# Fitting a minibinder to a DUF2383 domain-containing protein

An aspartate stood out at the binding site of this DUF2383 domain-containing protein: it sat amid largely nonpolar helical residues, facing acidic side chains on a 77-residue minibinder. All structures and effects on binding described here were computed, not measured.

Target sequence: MINNTIDTLNDVTKMLIDSQKGYEKSADIVSDKVFYKTEFERRAKQRGNLVLEFQAEVQRLGGDFETKGGVVGAMHRAGTDISSLFQDNEKAALEAIDDGEEKLFDTIKSKIKDDELTPSAIQLLNKAMLSAREGEAFADRWSENA

Starting binder: PPTKEEKIKRIEDIIKDLLYLIKYALENSSDPDLVIALLLNDEDEEVEAESEKEEEIFEIIKFIKKTVRKLIIVINQ

Computed backbone of the complex, before any changes:
Amino acid sequence: MINNTIDTLNDVTKMLIDSQKGYEKSADIVSDKVFYKTEFERRAKQRGNLVLEFQAEVQRLGGDFETKGGVVGAMHRAGTDISSLFQDNEKAALEAIDDGEEKLFDTIKSKIKDDELTPSAIQLLNKAMLSAREGEAFADRWSENA
Amino acid sequence: PPTKEEKIKRIEDIIKDLLYLIKYALENSSDPDLVIALLLNDEDEEVEAESEKEEEIFEIIKFIKKTVRKLIIVINQ
Repeated sequence: MINNTIDTLNDVTKMLIDSQKGYEKSADIVSDKVFYKTEFERRAKQRGNLVLEFQAEVQRLGGDFETKGGVVGAMHRAGTDISSLFQDNEKAALEAIDDGEEKLFDTIKSKIKDDELTPSAIQLLNKAMLSAREGEAFADRWSENA
Repeated sequence: PPTKEEKIKRIEDIIKDLLYLIKYALENSSDPDLVIALLLNDEDEEVEAESEKEEEIFEIIKFIKKTVRKLIIVINQ
């Protein structure tokens, strides 16, 4: 249970770091649009705070926490940069956010269902899953106005 | 549409990302010469992966090549 919990929290920590970097990339892409940039930066900070909470729990459990995102996140960010050259910056950023948040939500949901986890880990995972849901809803709403 | 300066910035960021991915693939491959050969091949050859790590590296190679082709389109515009 503890080893499974540490592995799950670290897997999600890596995704949260990539989510933070994804919002930072989106803010950079739309940097001439203060309204979008400000919101993306706010959400990047929110994800950074979740990363810290996950890292603290891994450390409390006696594990070594993740400090870097994964290669999949790097590929996703490169894809976002390319997309921004073939369509509007806002649309490219919001599509990337929507895709990333959906994947984050689905992965967390699957881990809560399938993994044997401590109650404290489930609580953190639920917090992250809610945050991912809110990010997806935000991206959908702003895409309709973009 | 992006300004010339914005387009250059995006291309620079893409190149930095591609260099990171190439470095990752070379450092994490048991056969770096194969990685180089696959990257330099104009066609997307299917090569069977012998491990999950090798499968990841082959997916990275495919992504790099796809991204370079898109980048060439952008530069020629």

That aspartate, target D81, lay opposite binder helix 1, while binder helix 3 met nonpolar target residues from V71 to F86. Each variant was made from the baseline, the best design up to that point.

## I60->T

I60->T seemed to leave predicted affinity intact. In helix 3, isoleucine had rested against target V71, whereas the smaller threonine only grazed target V71 and M75. The starting design remained the baseline.

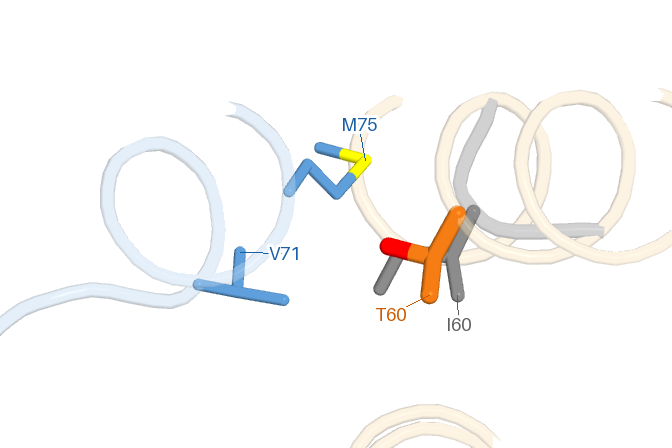
I60->T beside target V71 and M75, with the old side chain gray, the new one orange and target residues blue. In every panel, a dashed line is a polar contact in that particular model; the description keeps to bonds found in a majority of the models.

## I14->T + D17->E

I14->T + D17->E yielded a binder expected to grip less firmly than the baseline. In helix 1, E17 gained a salt bridge to target R77, but T14 kept contact with target I82 while losing D81. Reduced packing may have outweighed the new bridge. Neither substitution was kept.

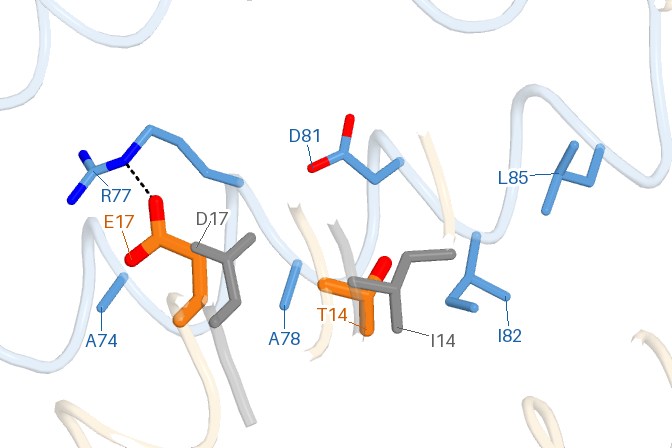
I14->T + D17->E with target A74, R77, A78, D81 and I82.

## I8->E + K53->I

In the I8->E + K53->I variant, modelled binding was about as strong as in the baseline. These positions, in helices 1 and 3, made no lasting target contact before or after, and the baseline stood.

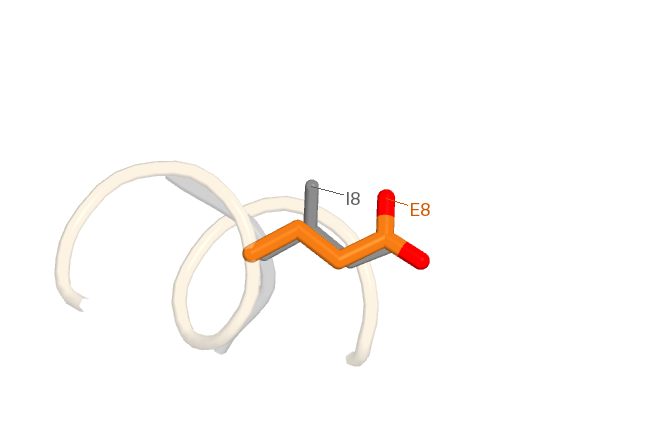
I8->E, with no target residue near enough to draw.

## D17->E + L21->M

D17->E + L21->M seemed to enhance predicted affinity and became the baseline. Binder D17 had touched target A78, near the like charge of D81. The longer glutamate also reached target A74 and formed a salt bridge with R77. Farther along helix 1, leucine had met only target M75, while flexible methionine covered V71 and A74 too. Since E17 had also appeared in a weaker variant, its accompanying substitution probably mattered.

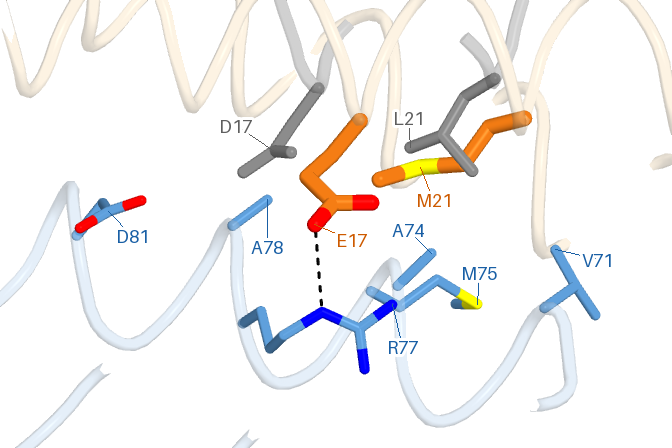
D17->E + L21->M with target V71, A74, M75, R77, A78 and D81.

## E17->K + I73->A

E17->K + I73->A produced a binder predicted to hold far less firmly, with no reliable placement on the target. Lysine put a positive charge where glutamate had paired with target R77, and alanine shortened a helix 3 side chain that had touched target F86. Either could have hurt, and both were dropped.

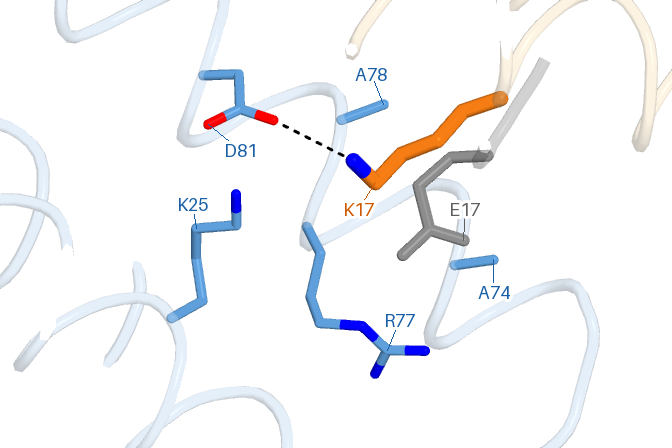
E17->K with target K25, R77 and D81.

## I14->S + V74->A

With I14->S + V74->A, computed binding roughly matched the baseline, which was retained. S14 only brushed target A78, D81 and I82, while binder A74 in helix 3 kept target F86 but lost L85. New contacts may have compensated: binder Y20 hydrogen-bonded to the backbone of target G69, and binder L71 met target I82.

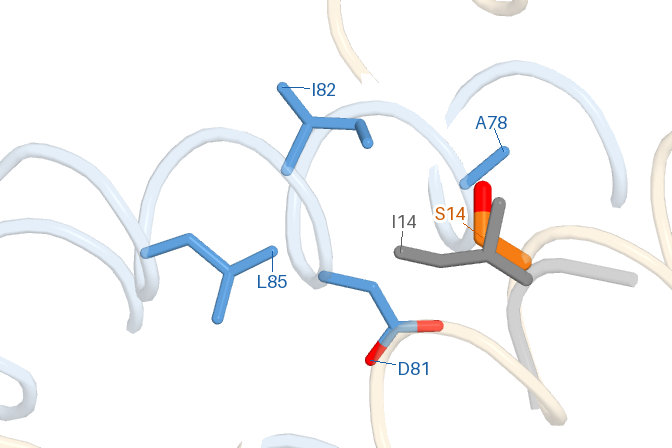
I14->S with target A78, D81 and I82.

## I14->H + T67->M

I14->H + T67->M appeared to diminish predicted affinity sharply and was discarded. No dependable complex emerged. Isoleucine had fitted against target D81 and I82, where a polar ring might sit poorly, though the longer methionine in helix 3 could also have caused crowding.

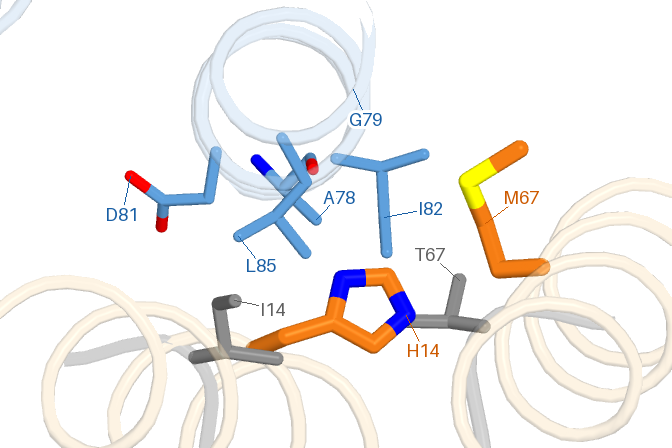
I14->H + T67->M with target A78, G79, D81 and I82.

## R10->Y + F63->Y

R10->Y + F63->Y gave a binder expected to grip far more weakly, and its bound position was uncertain. In helix 1, R10 had paired with target D28, hydrogen-bonded to its backbone and lain against target I29, D81 and L85. Tyrosine could not supply that charge. In helix 3, the added hydroxyl may have disturbed the contact of binder F63 with target M75. The baseline stood.

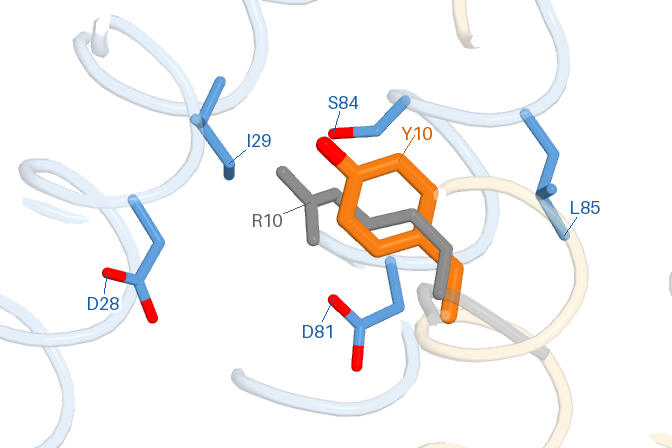
R10->Y with target D28, I29, D81 and L85.

## I60->T

In this I60->T variant, modelled binding was stronger than in the baseline, and the substitution was carried forward. Threonine touched target V71 and M75, as isoleucine had. Binder E56 now met target V71, and binder Y20 traded that residue for a hydrogen bond to the backbone of target G69, although R10 lost its backbone bond. The same substitution had been neutral earlier, so its benefit probably depended on the arrival of binder E17 and M21.

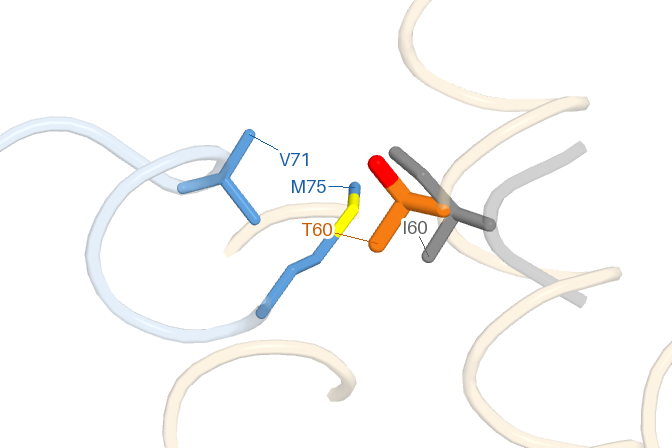
I60->T with target V71 and M75.

## R10->D + F63->A

R10->D + F63->A seemed to cut predicted affinity greatly, leaving no trustworthy bound arrangement. R10 had formed salt bridges with target D28 and D81, which would be expected to repel aspartate. Alanine also removed the ring lying against target M75, so the cause was not isolated. Neither was kept.

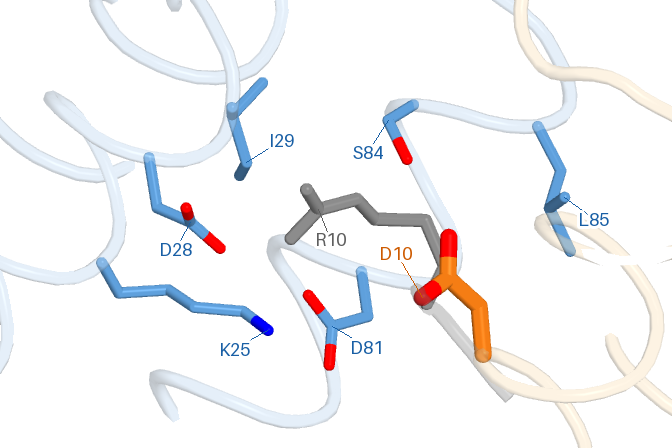
R10->D with target K25, D28, D81 and L85.

## E6->Q + T60->I

E6->Q + T60->I yielded a binder predicted to grip about as firmly as the baseline, which stayed. In helix 1, E6 had lacked a steady partner, and Q6 just grazed target S31. I60 kept target V71 but lost M75. Binder R10 exchanged its bridge to target D28 for hydrogen bonds to target S84 and the I29 backbone, perhaps offsetting the loss of threonine.

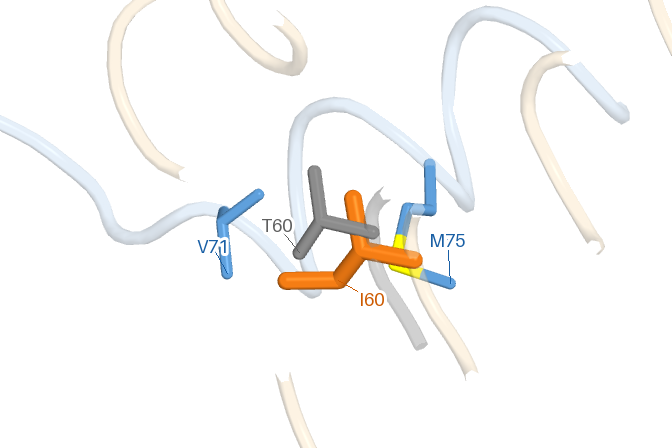
T60->I with target V71 and M75.

## M21->I + E54->Q

In the M21->I + E54->Q variant, computed binding was about as strong as before. Isoleucine covered target V71, A74 and M75 as methionine had, suggesting that either suited this nonpolar patch. Position 54 in helix 3 had no persistent target contact in either form. The baseline was unchanged.

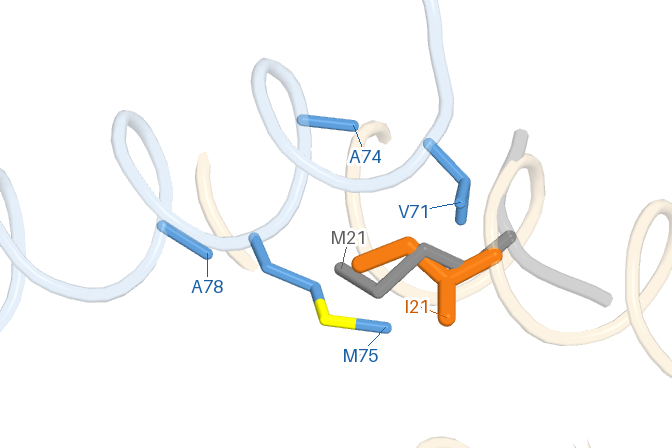
M21->I with target V71, A74 and M75.

## V74->W

V74->W appeared to diminish predicted affinity and was dropped. Tryptophan retained valine's contacts with target L85 and F86 and added a hydrogen bond to the L85 backbone, so the contacts did not explain the decline.

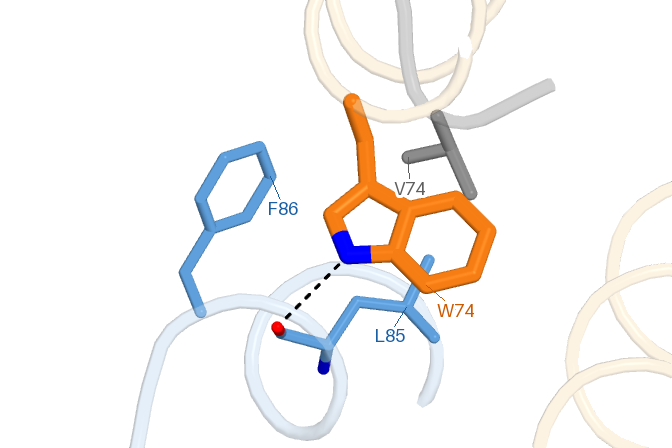
V74->W with target L85 and F86.

## R10->H + Y24->I

R10->H + Y24->I made a binder expected to hold less firmly than the baseline. Histidine hydrogen-bonded to target D81 but lacked arginine's salt bridges to D28 and D81. In helix 1, Y24 had leaned on target V71, which isoleucine scarcely reached. Both losses may have contributed, and the pair was set aside.

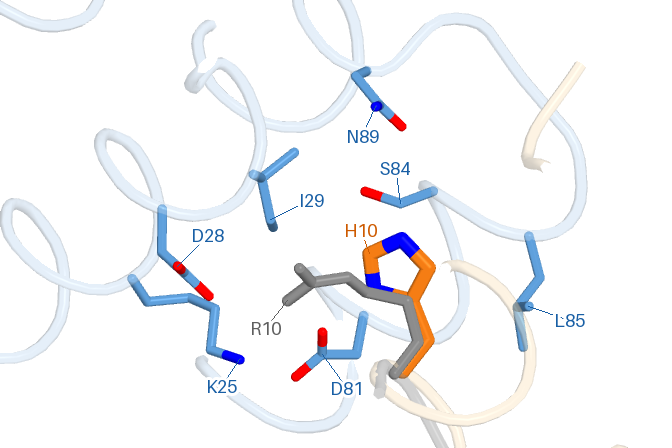
R10->H with target D28, I29, D81, S84 and L85.

## D13->Y

In the D13->Y variant, modelled binding was far weaker, so the baseline stood. This helix 1 aspartate had formed a salt bridge with target K25, despite lying near target D28 and D81. Tyrosine only skimmed these residues, and binder Y20 lost its bond to target G69. This lone substitution suggested that pairing with K25 was worth the nearby repulsion.

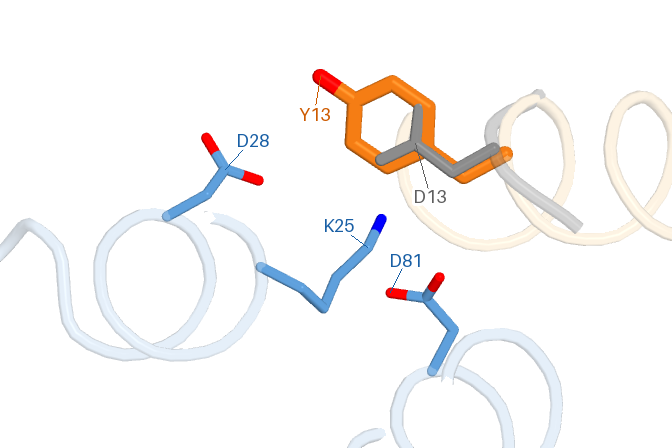
D13->Y with target K25, D28 and D81.

## N41->S

N41->S seemed to preserve predicted affinity and was not adopted. Neither side chain at this loop position engaged the target steadily.

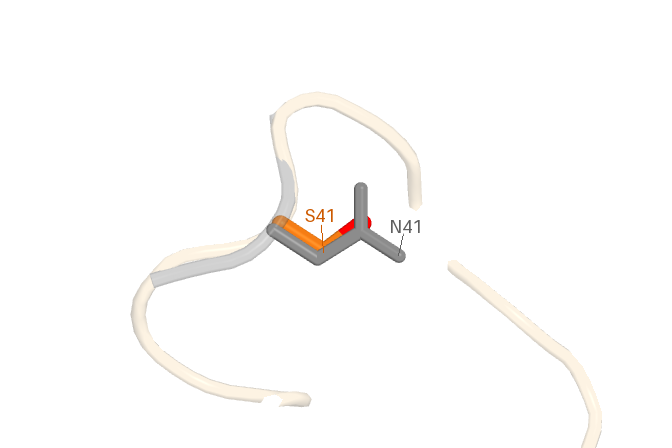
N41->S, with no target residue near enough to draw.

## D13->E + F63->V

D13->E + F63->V yielded a binder predicted to grip more firmly, and it became the baseline. E13 preserved the bridge to target K25, still near D28 and D81, while the smaller V63 kept contact with target M75. Binder E17 gained its own bridge to target K25, though it left target A74 and neared D81. Better charge pairing may have helped, but neither substitution was tested alone.

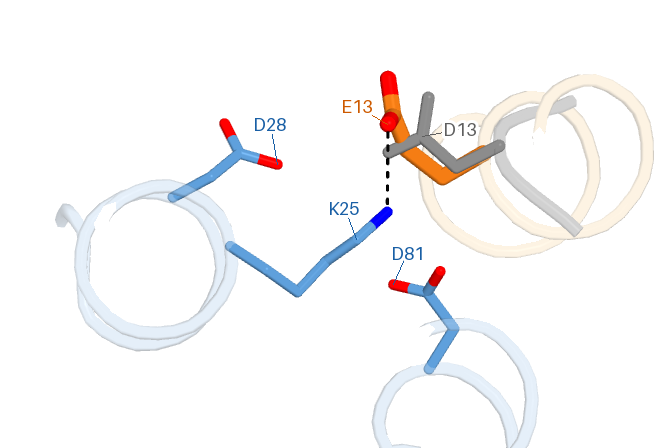
D13->E with target K25, D28 and D81.

## I14->T + Y20->E

With I14->T + Y20->E, computed binding was far weaker, no convincing complex formed, and the baseline stayed. Threonine shortened the side chain facing target D81 and I82. Glutamate replaced the helix 1 tyrosine that had touched target A74 and bonded to the G69 backbone. Both T14 variants had fared poorly, but serine had been tolerated there in another pairing, so losing Y20 may well have contributed.

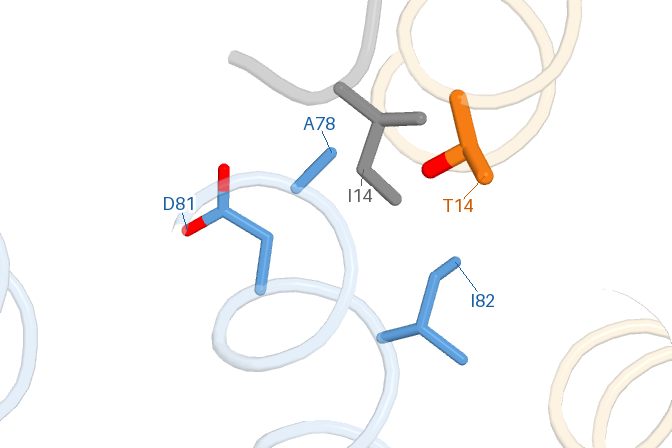
I14->T with target A78, D81 and I82.

## The resulting design

The best design carried D13->E + D17->E + L21->M + I60->T + F63->V. It was predicted to bind far better than the starting binder, through a confidently modelled interface.

Final binder: PPTKEEKIKRIEEIIKELLYMIKYALENSSDPDLVIALLLNDEDEEVEAESEKEEEIFETIKVIKKTVRKLIIVINQ

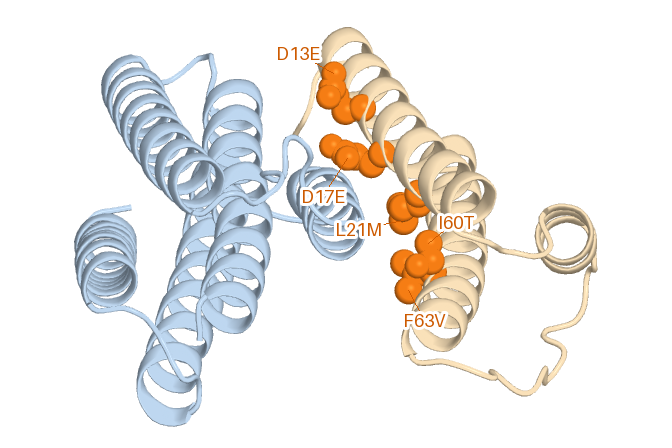
The whole final complex, with the target pale blue, the binder pale orange and side chains that differ from the start as orange spheres.

## What this target wanted from a binder

The predictions favored complementary charges along binder helix 1: arginine at 10 for target D28 and D81, an acid at 13 for target K25, and glutamate at 17 for target K25 and R77.

They also favored covering the nonpolar surface. Methionine or isoleucine at binder position 21 fitted target V71, A74 and M75, flanked by binder tyrosines at 20 and 24. On helix 3, compact T60 and V63 served the same patch, with threonine's advantage depending on context. Binder I14 met target I82, and binder V74 met target L85 and F86, although shrinking these together to serine and alanine was tolerated.

The clearest things to avoid, each tested alone, were tyrosine at binder position 13 and tryptophan at 74. Paired substitutions argued more tentatively against replacing binder R10, Y20 or Y24, reversing the charge at 17, or placing histidine or threonine at 14.